Biochemist: The site on this Streptomyces PTS sugar transporter mixes greasy helical surface with many acidic side chains. How does a nanobody cover the nonpolar parts without stranding charges away from water? Here are the sequences, numbered sequentially rather than by an antibody scheme.

Target, possibly one domain of the protein: MPDPEENAPDIDGIIKGLGGPENVQDSSTHNHDLLVVVRDVSLVDEGALKAAGAAKVSRHSETSSFKIAIGPDVDAVVWAIES

Starting nanobody: EVQLVESGGGLVQPGGSLRLSCAASGRTFSIAGMAWFRQAPGQEREFVAGIVLRTGTTLYADSVRGRFTNSRDNSKNTLYLQMNSLRAEDTAVYYCAAKELLPSSENRKRRYKLYWGQGTLVTVSS

Predicted structure:
Amino acid sequence: MPDPEENAPDIDGIIKGLGGPENVQDSSTHNHDLLVVVRDVSLVDEGALKAAGAAKVSRHSETSSFKIAIGPDVDAVVWAIES
Amino acid sequence: EVQLVESGGGLVQPGGSLRLSCAASGRTFSIAGMAWFRQAPGQEREFVAGIVLRTGTTLYADSVRGRFTNSRDNSKNTLYLQMNSLRAEDTAVYYCAAKELLPSSENRKRRYKLYWGQGTLVTVSS
């Protein structure tokens, strides 16, 4: 039985760990990875991302770009961000 | 203030096709995204397919990519899910979801409300 008030905490948790949807400048996917560019790197909480279900969090060099291993439902995260 | 009604579920053999509909009514002008989720007995609800209404971007779970197609009709009040090449593992209750953007709060954080339909059962069995 669905619980409309209890969404999957990993999706909301991922967005919160990125500093909220307003901190996401750009998002896309590659395989099962979420590729994001953030506005303020200091708002990215890697511990929160892992707690929300990210298997790995990688920052591309010293840029504001991150690759986050999410899994087969990564498109759901993009839907939640971009909508 | 947004109501979603799914239809089109049923019993179908493996390899068959079904088309689900989700009719949206009420305050639909502020809907920013629509999606299908599904839930099989004993499993968590999972994302199936989504559309970002502003851009028309369609997004899919890996398990359905290439077999399912999300679309809207010209009225923009109905979301469809065309399901082809159905498999036993597609058996689930399918739920339509809509994401309404709400007016910004005093702290200017973006606010959303998520609406769900009642679900429609799809059974894929030989």

Structural biologist: Every structure and outcome here is computed, not measured. Initially, binder Ala35, Phe37, Phe47, Leu59 and Lys99 surround the target's helical Trp79. Each design is compared with its parent, the best so far.

Biochemist: What does Ala32Asn/Gly50Leu, in CDR1 and CDR2, do?

Structural biologist: It ranks far worse. Ala32 rests on target Ser83 and Gly50 grazes target Trp79, but the variant has no reliable pose. Leucine may crowd the tryptophan, though either substitution could be responsible.

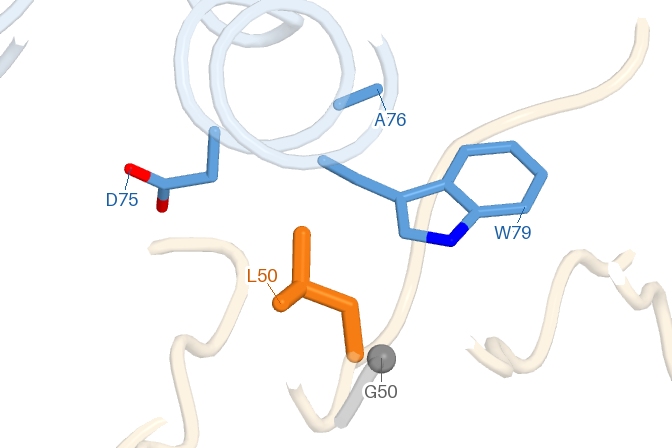
Gly50Leu near target Asp75, Ala76 and Trp79, with the old residue gray, the new orange and the target's blue. In every panel, a dashed line is a polar contact in that particular model; the text counts only contacts that most of the models share.

Biochemist: And Arg54Ile/Leu114Asp, in CDR2 and CDR3?

Structural biologist: That is a predicted loss, with an uncertain complex. Arg54 brushes target Glu82, and Leu114 brushes target Trp79. Removing a positive charge and adding a negative one plausibly suits this acidic surface poorly.

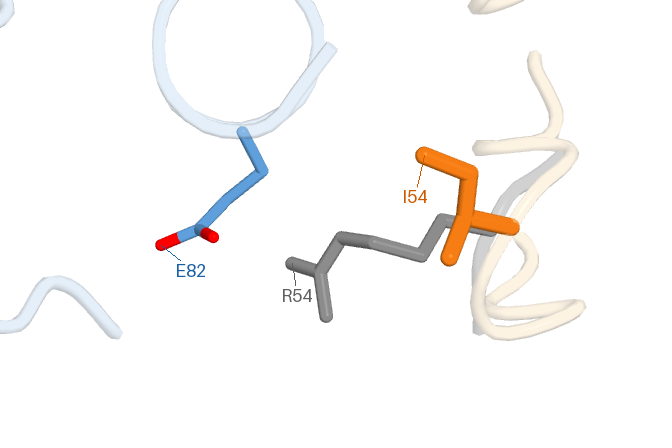
Arg54Ile beside target Glu82, laid onto the parent's pose.

Biochemist: How about Gly50Ser/Val52Asp, both in CDR2?

Structural biologist: It is inferior by the score and has no dependable placement. Val52 lies against target Glu82, which could repel an aspartate, while serine adds a polar group beside target Trp79.

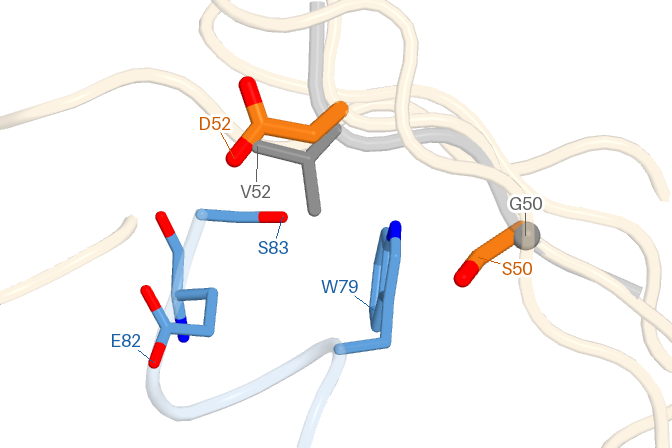
Gly50Ser/Val52Asp near target Trp79, Glu82 and Ser83, laid onto the parent's pose.

Biochemist: What about Met34Val/Ala35Met in CDR1?

Structural biologist: A large predicted loss, without a trustworthy pose. In the parent, Met34's backbone hydrogen-bonds to target Trp79 and Ala35 sits against that residue. Methionine may be too long for alanine's place.

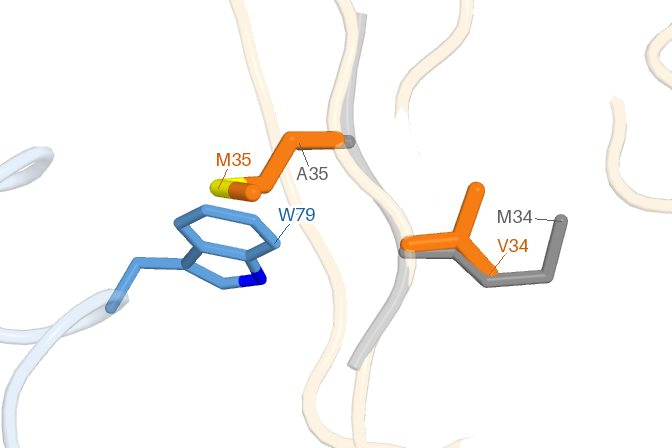
Met34Val/Ala35Met beside target Trp79, laid onto the parent's pose.

Biochemist: Val52Pro/Leu59Glu, in CDR2?

Structural biologist: The pair is predicted to be strongly deleterious, and docking is uncertain. Leu59 covers target Asp75, Val78 and Trp79, so glutamate would bring charge onto nonpolar surface beside another acid. Proline could also distort the backbone by target Glu82.

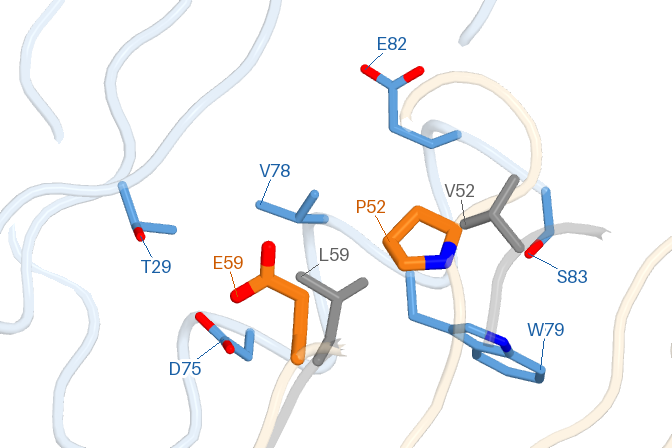
Val52Pro/Leu59Glu near target Asp75, Val78, Trp79 and Glu82, laid onto the parent's pose.

Biochemist: How does CDR1 take Ala32Glu/Gly33Glu?

Structural biologist: The design is far inferior by the score, with no convincing complex. Both original residues meet target Ser83, and Gly33 also skims target Trp79. The glutamates probably bring excess bulk and charge to the target's acidic end.

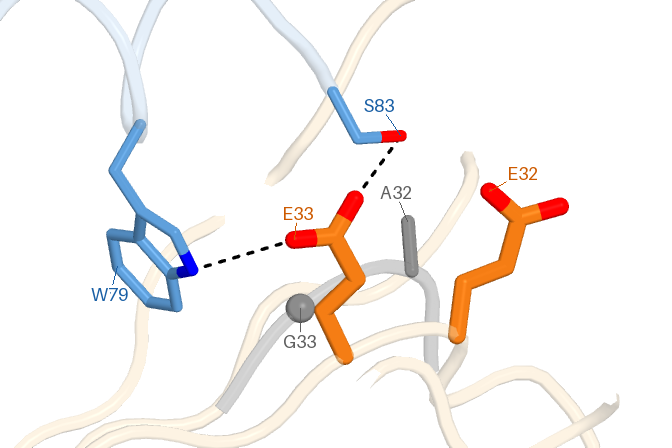
Ala32Glu/Gly33Glu near target Trp79 and Ser83.

Biochemist: And Lys99Leu/Lys113Glu in CDR3?

Structural biologist: It ranks better and becomes the parent. Lys99 touched target Trp79 and Ser83 and hydrogen-bonded to the backbone of target Ala80 and Ser83. Leucine simply packs against Trp79 and Ala80, perhaps a better match for that nonpolar patch. Position 113 has no stable contact either way, but could still contribute. The pose shifts: binder Arg45 gains a salt bridge to target Asp73, while binder Tyr60 loses its backbone hydrogen bond to target Asp75.

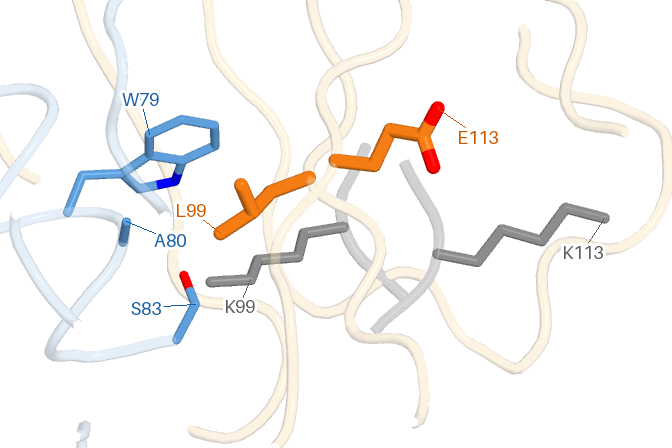
Lys99Leu/Lys113Glu, with target Trp79, Ala80 and Ser83.

Biochemist: What follows from Leu99Tyr/Tyr112Asn, also in CDR3?

Structural biologist: A large predicted loss, and the placement becomes unreliable. Tyr112 covers target Ile11, Ile15 and Ala80, and its backbone hydrogen-bonds to target Asp12. Asparagine offers less nonpolar surface, while tyrosine may overfill Leu99's space beside target Trp79.

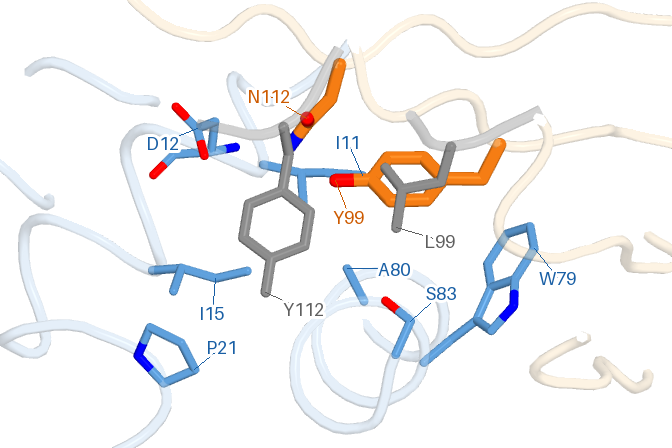
Leu99Tyr/Tyr112Asn near target Ile11, Asp12, Ile15, Trp79 and Ala80.

Biochemist: And Gly50Asn/Tyr112Gly?

Structural biologist: It ranks far worse, with no credible pose. Glycine removes the ring covering the target's isoleucines, and asparagine adds polar bulk near target Trp79. Their effects cannot be separated.

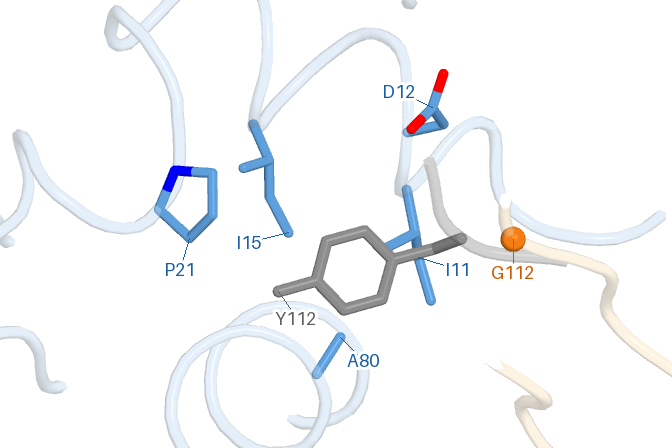
Tyr112Gly near target Ile11, Ile15 and Ala80, laid onto the parent's pose.

Biochemist: What of Ala35Val/Gly50Glu?

Structural biologist: This is predicted to be strongly deleterious, and the complex is poorly defined. Both substitutions enlarge small residues bordering target Trp79, suggesting a shortage of room. Glutamate might also be repelled by target Asp75.

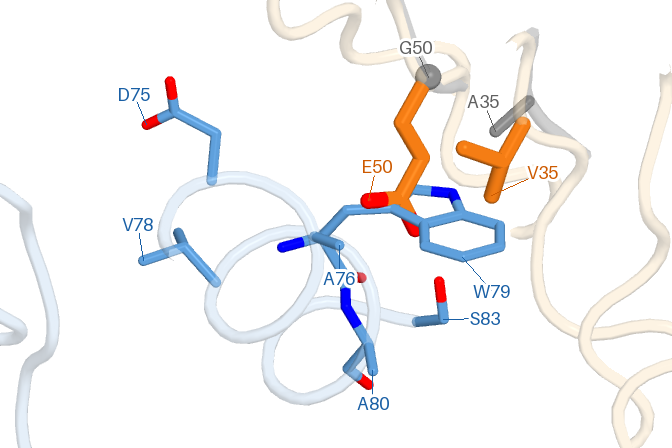
Ala35Val/Gly50Glu near target Asp75, Ala76 and Trp79, laid onto the parent's pose.

Biochemist: Leu99Glu/Glu106Tyr, within CDR3?

Structural biologist: It is much inferior by the score and lacks a reliable pose. Glutamate would replace leucine's packing on target Trp79 and Ala80 with a probably buried charge. Glu106 only grazes target Lys16, but some attraction could be lost there too.

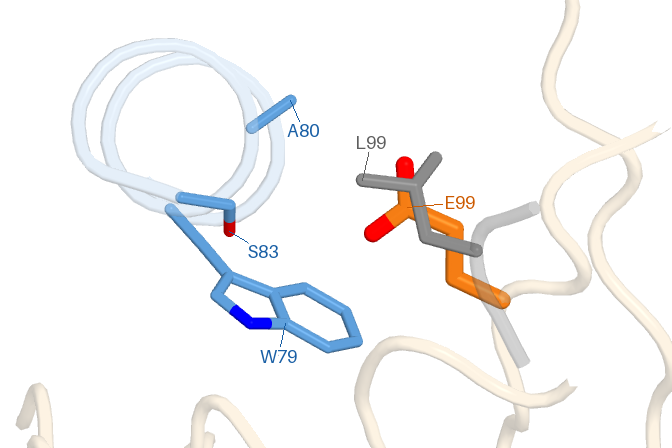
Leu99Glu near target Trp79, Ala80 and Ser83.

Biochemist: How does Ala32Met/Ile51Phe, in CDR1 and CDR2, fare?

Structural biologist: It is predicted to be beneficial and is carried forward. Met32 still rests on target Ser83, and Phe51 keeps the backbone hydrogen bond to target Trp79, so local contacts hardly explain the gain. Elsewhere, binder Phe37 reaches target Asp73, and binder Arg45 hydrogen-bonds to the backbone of target Pro4 and Glu6. Binder Met34 loses its bond to Trp79.

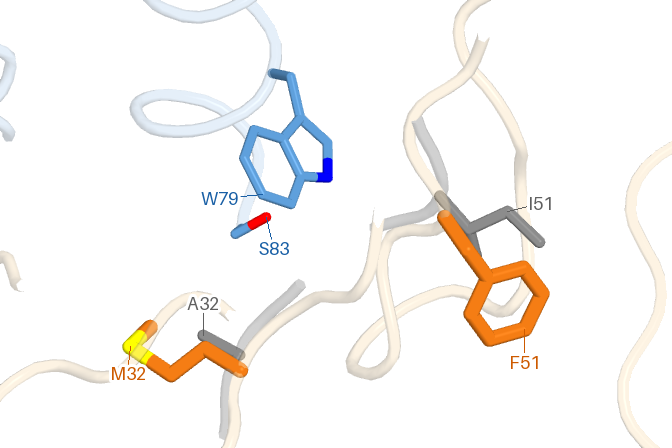
Ala32Met/Ile51Phe near target Trp79 and Ser83.

Biochemist: And Val52Tyr/Leu99Lys?

Structural biologist: It ranks far worse, with docking in doubt. Lysine returns a charge to the patch formed by target Trp79 and Ala80. Yet the starting design held a pose with Lys99, so tyrosine's bulk beside target Glu82 may matter too.

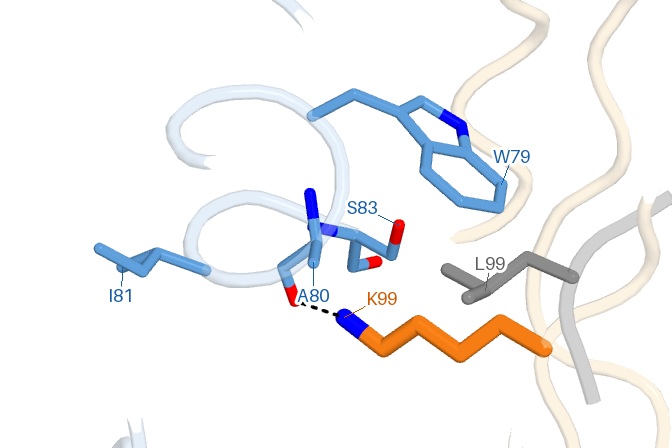
Leu99Lys near target Trp79, Ala80, Ile81 and Ser83.

Biochemist: What about Arg54Lys/Leu114Phe?

Structural biologist: Though chemically conservative, it gives a large predicted loss. Arg54 hydrogen-bonds to target Glu82's backbone in this parent, whereas lysine only brushes target Glu82 and Ser83. Phenylalanine keeps leucine's contacts with target Ile11 and Trp79, but binder Phe37, Glu44 and Arg45 lose contacts with target Asp73, Pro72 and Pro4, respectively. The larger ring might nudge the framework away.

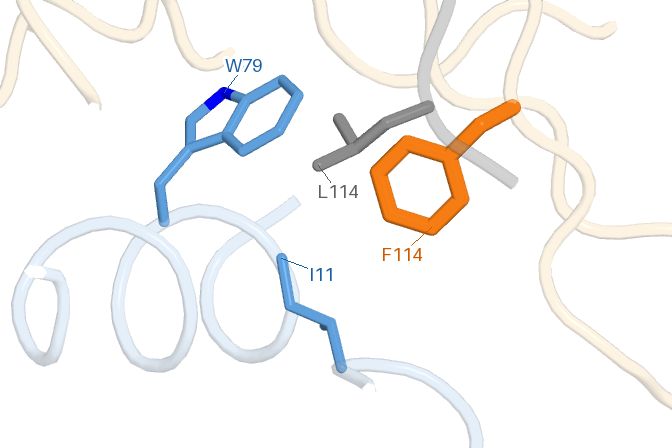
Leu114Phe beside target Ile11 and Trp79.

Biochemist: And Arg108Gly/Arg111Asp in CDR3?

Structural biologist: It is far superior by the score and becomes the parent. Arg111 lay against target Asp12; aspartate instead forms a salt bridge with target Lys16. Arg108 had no stable contact, and glycine just touches target Glu22. Binder Arg110 gives up its backbone hydrogen bond to Lys16 and settles on target Pro21, while binder Tyr112 leaves target Ile11. Charge pairing and added loop flexibility may both help.

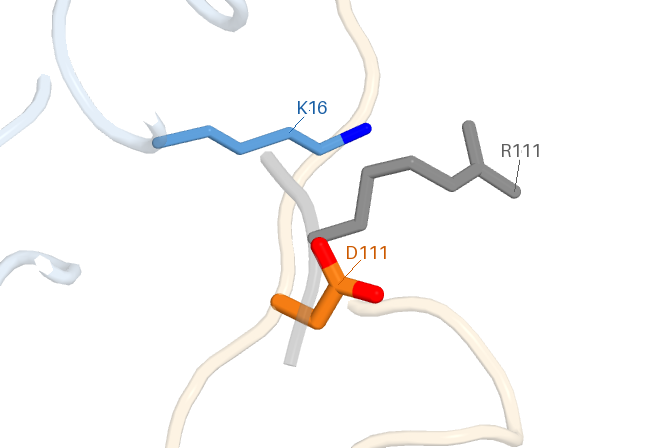
Arg111Asp beside target Lys16, with the old binder laid onto the new pose.

Biochemist: What happens with Ala35Leu/Leu99Ser?

Structural biologist: It is predicted to be strongly deleterious, leaving no dependable pose. Leucine may crowd target Trp79 where alanine fits, while serine would give up nonpolar packing on target Trp79 and Ala80.

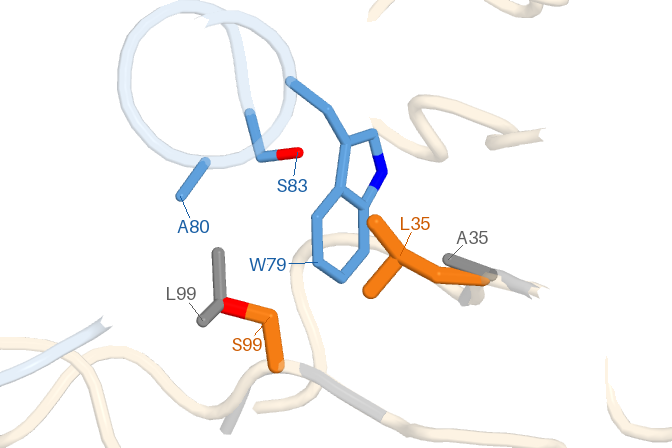
Ala35Leu/Leu99Ser near target Trp79, Ala80 and Ser83, laid onto the parent's pose.

Biochemist: Which design is best overall?

Structural biologist: The one carrying Ala32Met/Ile51Phe/Lys99Leu/Arg108Gly/Arg111Asp/Lys113Glu. It ranks far better than the start, and its interface is predicted with confidence.

Final nanobody: EVQLVESGGGLVQPGGSLRLSCAASGRTFSIMGMAWFRQAPGQEREFVAGFVLRTGTTLYADSVRGRFTNSRDNSKNTLYLQMNSLRAEDTAVYYCAALELLPSSENGKRDYELYWGQGTLVTVSS

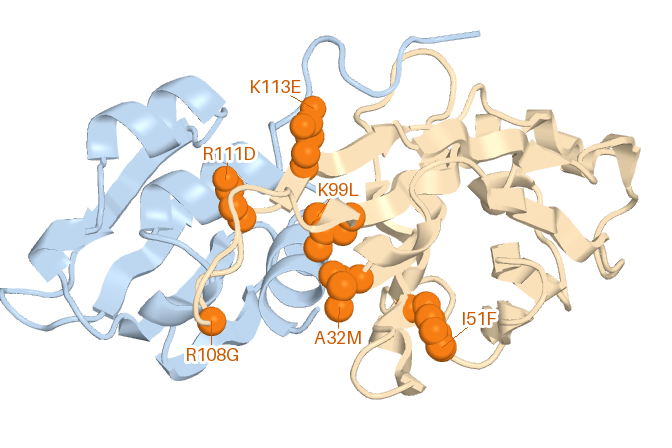
The final complex, with the target pale blue, the binder pale orange and side chains that differ from the start as orange spheres.

Biochemist: So what does this target want from a binder?

Structural biologist: The predictions favor a snug nonpolar surround for target Trp79, built from binder Phe47, Leu59, Leu99 and Leu114, with small Ala35 and Gly50 leaving room. Around it, they favor matched charges: binder Arg45 with target Asp73, binder Arg110 with target Glu22, and binder Asp111 with target Lys16. Binder Val52 and Arg54 meet target Glu82, Met32 and Tyr112 meet target Ser83, and the framework holds the target's N-terminal loop.

They disfavor enlarging binder positions 35 and 50, putting charged or polar side chains at 99, stripping Tyr112 of its ring, and placing acids near target Asp75, Trp79 or Glu82. Since all substitutions come in pairs, each single-position preference remains an inference.